# Mutating a helical minibinder against a carrier domain

The surface covered by this binder combines aromatic and aliphatic side chains from the target's helices with acidic residues and polar loops. The target is a carrier domain-containing protein from Candidatus Kaiserbacteria, possibly represented by just one domain.

Target sequence: MSKNQKHQDVRRWLIEWFGHQVAGGEVEVERHAGDNYFDRGWIDSLSVITLISALEDEFEIHFSNEEFQERSFATIDGLAEIIEKKRKKR

Starting binder sequence: SEEAIRKLRELAEILEEQVEIVREEEDPDGEALAEEIEPLIEAIRRFLRSPEPDPDLLRKLSIAANLQIGNFPSRLERIREKKRRRQ

Folding the sequences together gives this model.
């Protein structure tokens, strides 16, 4: 039982979060975790604020404006990598 | 901070230009993108009229605006490609 890792597994957390928003659920989301989620229509520009707030609360991190200028941020895999880097710098 | 608010105002102006650009396509996908962007513009304009600007909201609105601005070129290109194929 890996319950202590479930809330620390950033990629899995993102797949679950988007899975609640997406008609195909977690299976569809995981299949396209490398795709731009704005292009897929999974989230709109205003809803990004909700996502950022949820991530900062869950992983106890703080995003700067500069971090979001990278294109990889717009994919689940890229976002997960950015968050993992922030956690390692602690 | 006054500088961060000024920058957010500039981002809103860029977003408004993006809406104008996609509406000039006169295409359903362009209109859908415009309708996706406009609520963010409205949220920013409402924030800029606020008498006590919340720094946390300022930061998050700035992030959302920069993400939309950065994603716009590829989304516009995709709209134009699909539009050309339908003609």
């Amino acid at each position: 039982m890996s319950k202590n890792q479930k809330h620390q597994d950033v990629r899995r957390w993102l797949i679950e979060w988007f899975g609640h928003q997406v008609a195909g659920g977690e299976v569809e989301v995981e299949r396209h975790a490398g795709d731009n989620y704005f292009d897929r229509g999974w989230i709109d520009s205003l809803s990004v604020i909700t996502l950022i707030s949820a991530l900062e609360d869950e992983f106890e991190i703080h995003f700067s404006n500069e971090e979001f200028q990278e294109r990889s941020f717009a994919t689940i895999d890229g976002l997960a990598e950015i968050i993992e880097k922030k956690r390692k710098k602690r | 901070s006054e500088e961060a608010i000024r920058k957010l105002r500039e981002l809103a102006e860029i977003l408004e230009e993006q809406v104008e650009i996609v509406r000039e396509e006169e295409d359903p996908d362009g209109e859908a993108l415009a309708e996706e962007i406009e609520p963010l513009i409205e949220a920013i304009r409402r924030f800029l009229r606020s008498p006590e600007p919340d720094p946390d909201l300022l930061r998050k609105l700035s992030i959302a605006a920069n993400l939309q601005i950065g994603n716009f070129p590829s989304r516009l290109e995709r709209i134009r490609e699909k539009k050309r194929r339908r003609q």

All structures and outcomes here came from computation, not experiment. The 87-residue minibinder faced the target with its second and third helices. Each trial mutated the parent sequence, meaning the best binder so far, and was compared with it.

## Trial 1: K60Y and I63P

Two mutations were made in helix 3: K to Y at position 60 and I to P at position 63. K60 had lain against target I49, I52 and S53, hydrogen-bonding to S53 and forming a salt bridge with E56. I63 had touched target I52, N65 and F68.

The pair was inferior by the score. Y60 retained only target I49, and P63 only F68. Lost polar bonds or proline's disruption of the helix could each have been responsible.

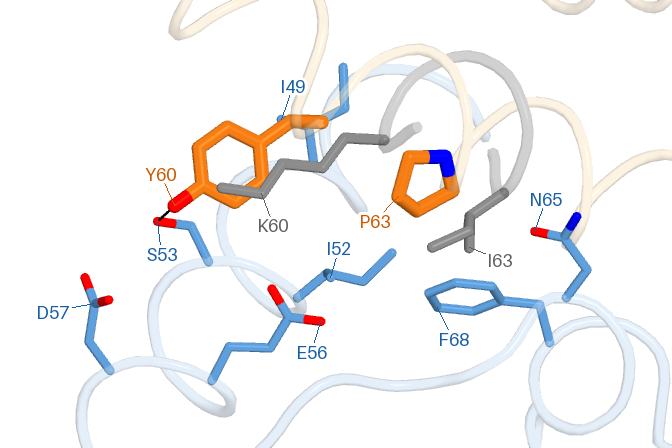
K60Y and I63P near target I49, I52, E56 and F68, with old side chains gray, new ones orange and target residues blue. Each close-up shows one of several predicted models, with close polar atoms joined by dashes; some don't hold up in repeat predictions, and the text doesn't count them.

## Trial 2: S74H

The mutation was S to H at position 74, in helix 3, where serine had only grazed target D39.

By the score this variant was superior, and it became the parent sequence. H74 rested against D39 and hydrogen-bonded to it, suggesting that the longer side chain brought a donor within reach of the carboxylate.

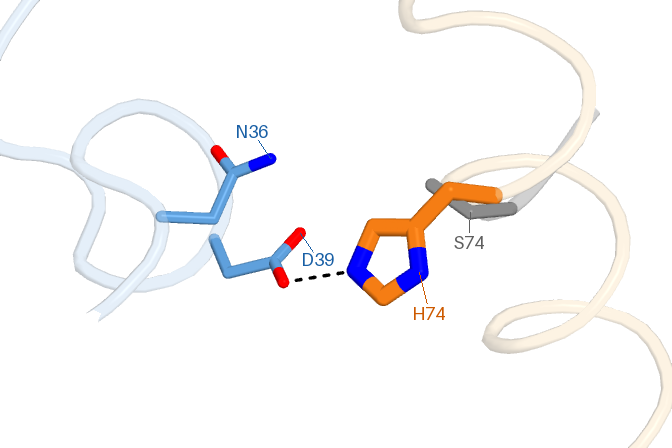
S74H with target N36 and D39.

## Trial 3: L40I and L67I

This trial changed L to I at position 40 in helix 2 and at position 67 in helix 3. L40 had touched target S45, and L67 target F38 and V48.

The score was essentially unchanged, so the parent sequence stayed. I40 contacted target L46 instead, and I67 added F68 and F73. Binder E36 lost its hydrogen bonds to target S45, perhaps offsetting those gains.

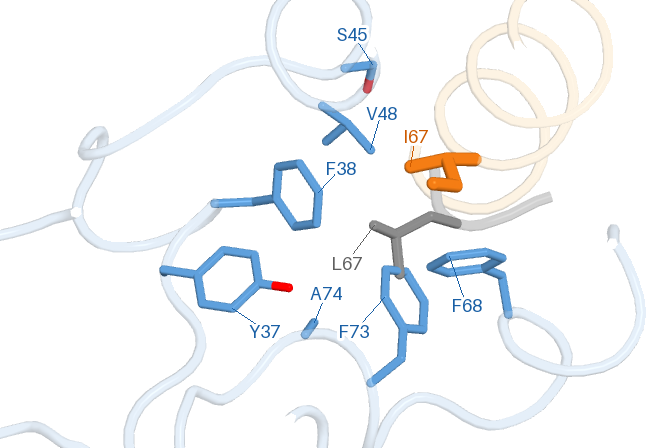
L67I with target F38, V48, F68 and F73.

## Trial 4: L67F

Next came L to F at position 67 alone, replacing the leucine that met target F38 and V48.

The variant scored level with the parent sequence and was not retained. The ring also reached target F68 and F73, but binder K60 lost its salt bridge to target E56. Wider hydrophobic contact was evidently not enough.

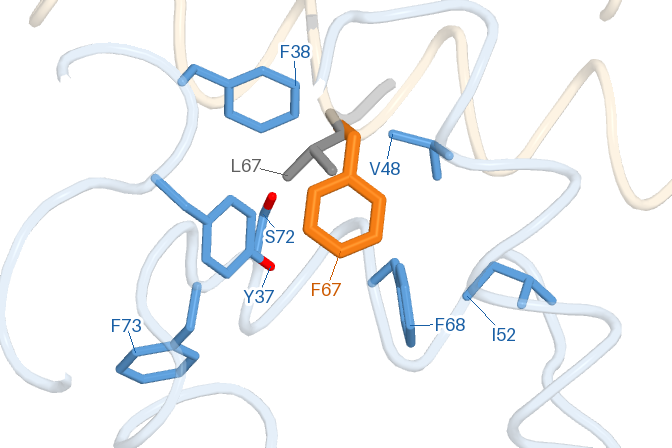
L67F among target Y37, F38, V48, F68 and F73.

## Trial 5: E36D and L67P

The mutations were E to D at position 36, in helix 2, and L to P at position 67. E36 had touched target D44 and hydrogen-bonded to the side chain and backbone of S45, while L67 lay against target F38 and V48.

The score rated the result inferior. D36 preserved those bonds, though near the like charge of D44. P67 made no lasting contact, and binder H74 lost target D39. A helix distorted by proline was a plausible cause, although neither mutation was isolated.

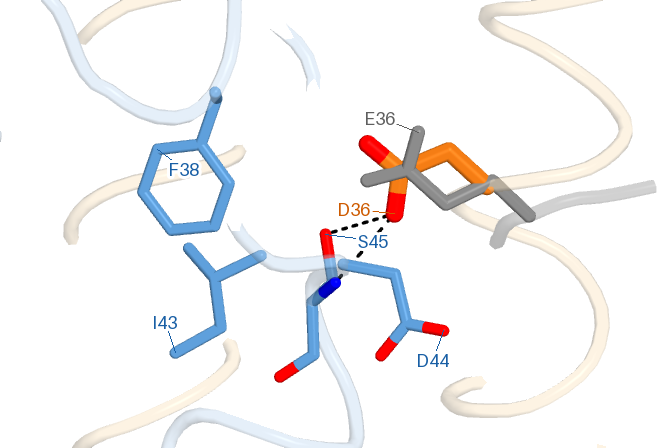
E36D beside target D44 and S45.

## Trial 6: N66D and N71D

Helix 3 was changed from N to D at positions 66 and 71. N66 had touched target Q69, and N71 had hydrogen-bonded to target N36.

This design proved inferior by the score. D66 merely brushed target N65. D71 kept the bond and contacted target F38, but sat close to D39, so repulsion between carboxylates may have contributed.

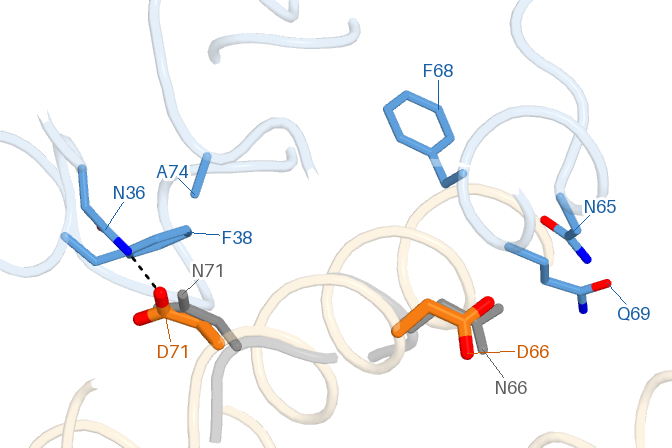
N66D and N71D with target N36, F38, N65 and Q69.

## Trial 7: P39G and L67F

Here P to G at position 39, in helix 2, accompanied L to F at position 67. The proline had scarcely reached target L46, and the leucine had touched target F38 and V48.

The combination was superior by the score and became the parent sequence. G39 remained marginal to the interface, but F67 now met target Y37, F38, V48, F68, F73 and A74, and binder A43 reached target L46. Since L67F alone had been neutral, removing the proline apparently mattered, perhaps by letting the helices settle differently.

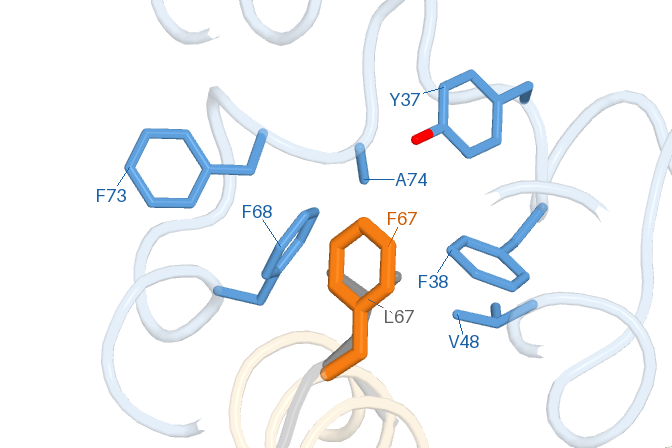
L67F with target Y37, F38, V48, F68, F73 and A74.

## Trial 8: K60N

The mutation was K to N at position 60. In this parent sequence, the lysine lay along target I49 and I52 and hydrogen-bonded to S53.

The variant was markedly inferior by the score. N60 touched only I49, and binder L40 and A43 lost target L46. Asparagine probably lacked the reach to cover the isoleucines and still bond to the serine.

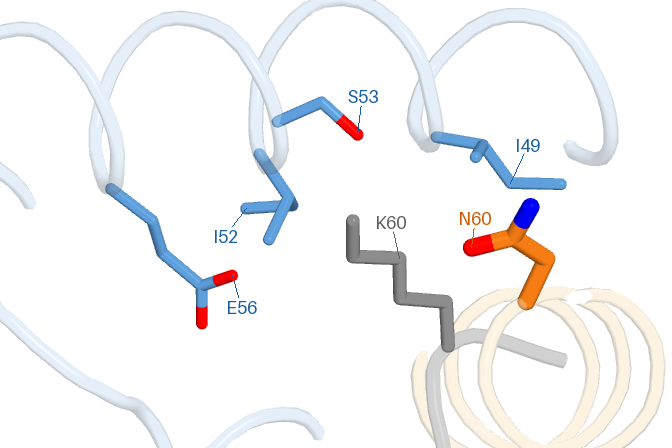
K60N with target I49, I52, S53 and E56.

## Trial 9: E36W and R59L

This trial combined E to W at position 36 with R to L at position 59, in helix 3. E36 had hydrogen-bonded to target S45. R59 had formed a salt bridge with target E56, touched H62 and bonded to the backbone of F63.

By the score the pair was far inferior, and no reliable binding arrangement was predicted. Both mutations replaced charged, hydrogen-bonding groups with hydrophobic ones, so either could have been at fault.

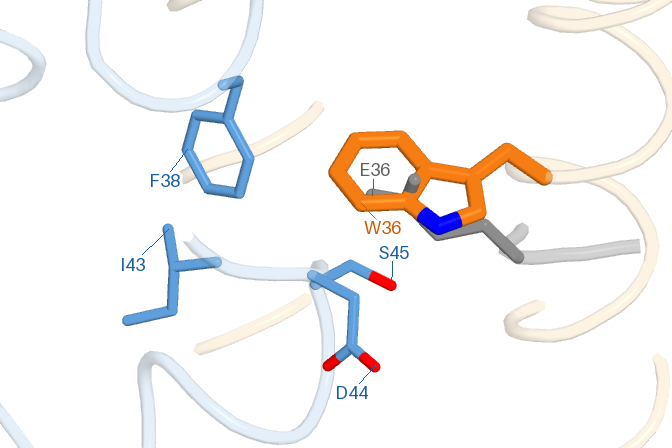
E36W near target F38, D44 and S45.

## Trial 10: R59L and K60I

R to L at position 59 was paired with K to I at position 60. The old residues had bonded to target E56, the F63 backbone and S53.

The outcome was far inferior by the score, and the binder could not be placed with confidence. Leucine and isoleucine offer neither side-chain donors nor positive charge, which likely suited the region around target E56 poorly.

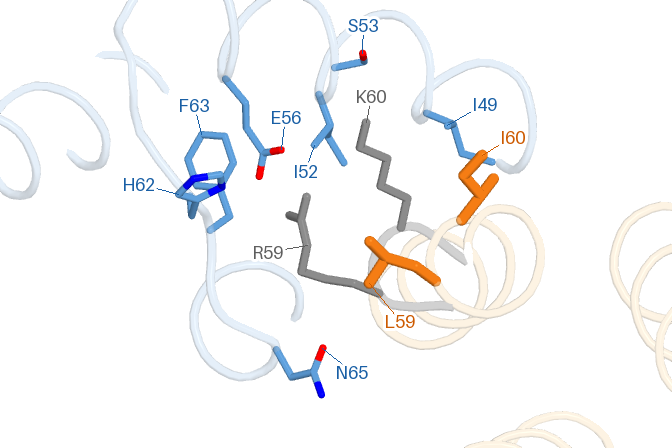
R59L and K60I with target I49, S53, E56, H62 and F63.

## Trial 11: S62T

In helix 3, the mutation S to T at position 62 replaced a serine resting against target N65.

The score hardly moved, and the parent sequence stood. T62 made the same contact, so its extra methyl group appeared to add little.

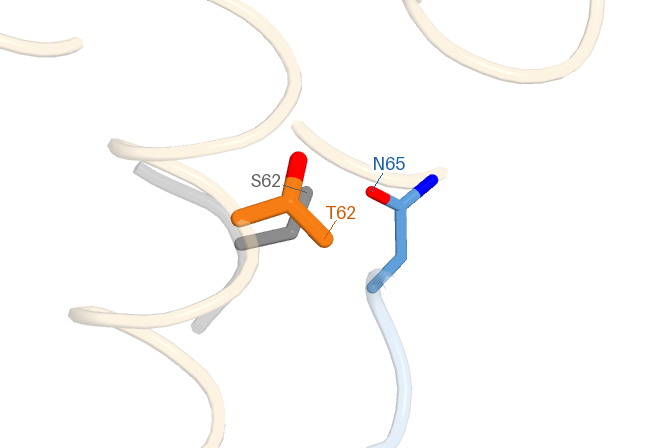
S62T beside target N65.

## Trial 12: E36K and R75I

The mutations were E to K at position 36 and R to I at position 75, in helix 3. E36 had bonded to target S45, and R75 had leaned on target F38.

The design came out strongly inferior by the score. I75 still touched F38, but K36 retained only target D44. Lysine cannot accept hydrogen bonds as a carboxylate does, which may explain losing S45, although R75I could also have contributed.

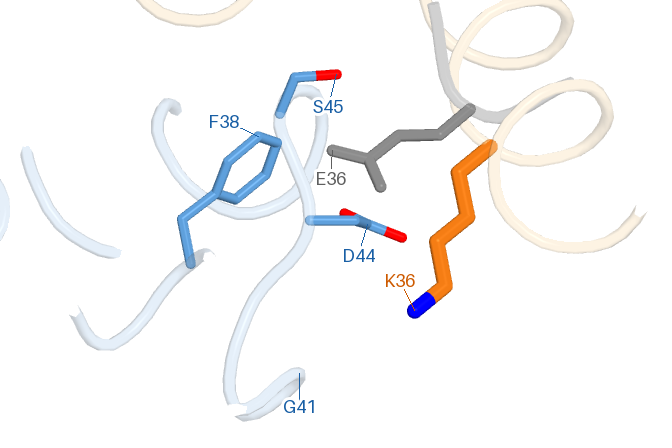
E36K with target D44 and S45.

## Trial 13: K60E

The mutation K to E at position 60 reversed the charge of the residue contacting target I49, I52 and S53.

This variant was far inferior by the score. E60 kept only I49, and binder R59 lost target H62. As with asparagine, the bond to S53 vanished, and a negative charge near target E56 was probably unfavorable too.

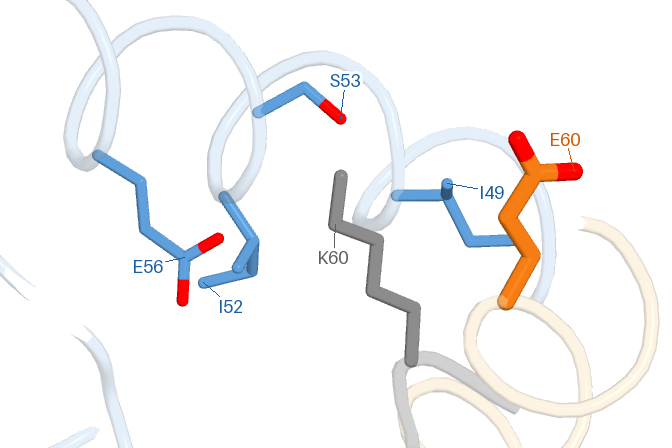
K60E with target I49, I52, S53 and E56.

## Trial 14: L61M and F67A

Helix 3 received L to M at position 61 and F to A at position 67. L61 had touched target I49, and F67 the cluster around target F38 and F68.

The score showed no real difference, and neither mutation was kept. M61 only skimmed I49, and A67 retained just target F73. New hydrogen bonds from binder N66 and the I63 backbone to target N65 may have compensated, but the contacts did not fully explain why the ring was dispensable.

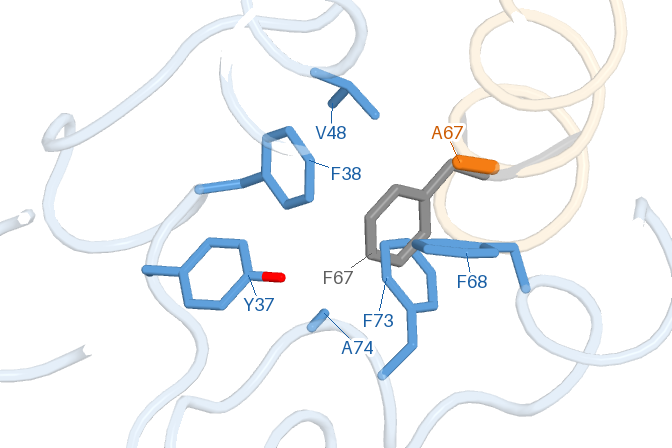
F67A with target F38, V48, F68 and F73.

## Trial 15: R75W

The mutation was R to W at position 75, where arginine had rested on target F38.

By the score, the variant was greatly inferior. W75 kept F38 and hydrogen-bonded to target D39, yet binder E36 lost all contact with target S45. The bulky ring may have shifted the binder, and it also removed a positive charge near D39.

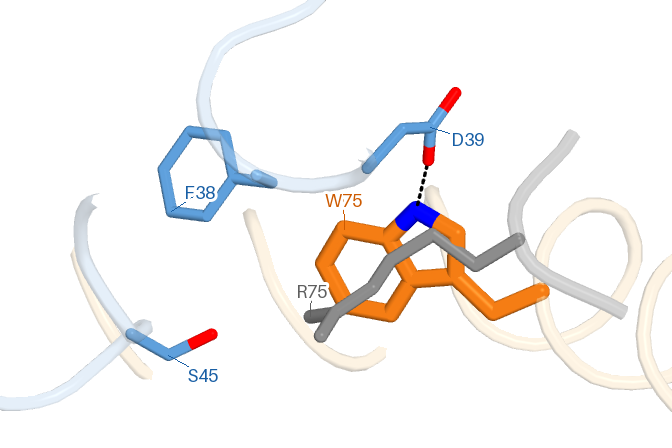
R75W with target F38, D39 and S45.

## Trial 16: A64I and R78H

This trial made A to I at position 64 and R to H at position 78, both in helix 3. A64 had touched target V48, and R78 target D39.

The pair was inferior by the score. I64 added target S45 and I49, and H78 stayed against D39, but binder F67 lost target Y37 and V48. Crowding by isoleucine or the weaker charge of histidine could have accounted for the decline.

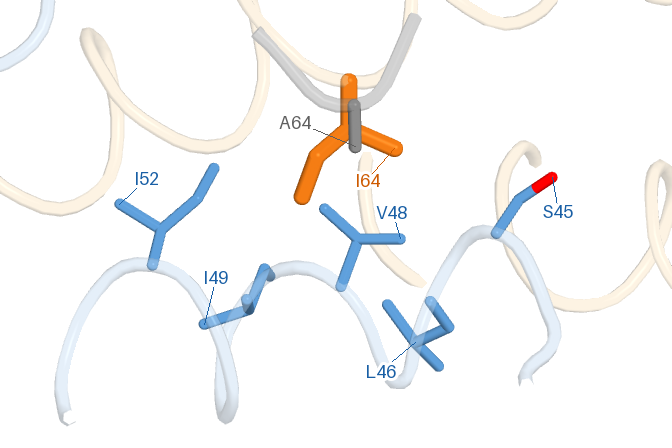
A64I among target S45, V48 and I49.

## Trial 17: E36D and N71Q

E to D at position 36 was combined with N to Q at position 71. E36 had touched target D44 and bonded to S45, while N71 had bonded to target N36.

The result was superior by the score, and both mutations were kept. D36 preserved the glutamate's contacts, while Q71 held N36 and also reached target F38 and A74. The longer amide may have helped, but the credit could not be divided.

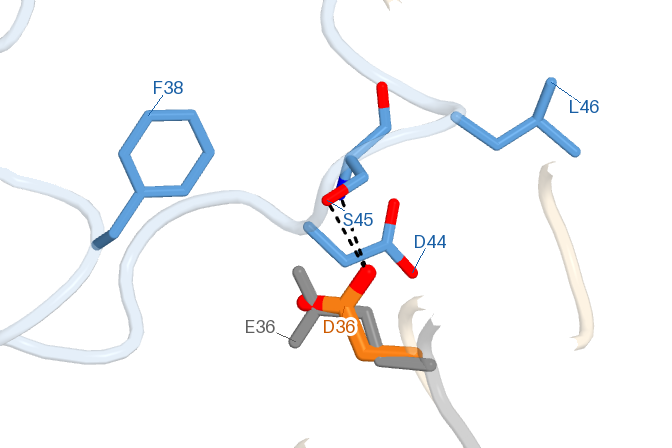
E36D with target D44, S45 and L46.

## What the target wants from a binder

The best design came from trial 17 and carried E36D, P39G, L67F, N71Q and S74H. It was far superior to the start by the score, with a confidently predicted interface.

Final binder sequence: SEEAIRKLRELAEILEEQVEIVREEEDPDGEALAEDIEGLIEAIRRFLRSPEPDPDLLRKLSIAANFQIGQFPHRLERIREKKRRRQ

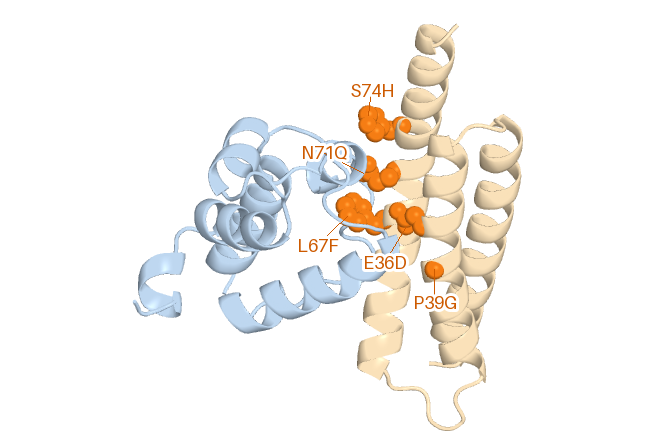
The final complex, with the target pale blue, the binder pale orange and side chains that differ from the start as orange spheres.

The predictions favored a hydrophobic center bordered by polar bonds. Centrally, binder I63 covered target I52 and F68, the small A64 met V48, and F67 lay among the aromatic residues, though position 67 tolerated other nonpolar side chains. Binder L40 and A43 covered target L46.

Around this center, the predictions favored a carboxylate at position 36 for target S45, and long, positive side chains at 59 and 60 for target E56 and S53. Lysine at 60 had the clearest support from single mutations. They also favored a neutral amide at 71 for target N36, histidine at 74 and arginine at 78 for D39, and arginine at 75 against F38.

The predictions argued against asparagine or glutamate at 60 and tryptophan at 75. Less directly, from paired mutations, they disfavored proline within helix 3, added acid near target D39, and loss of the polar bonds made by positions 36 and 59.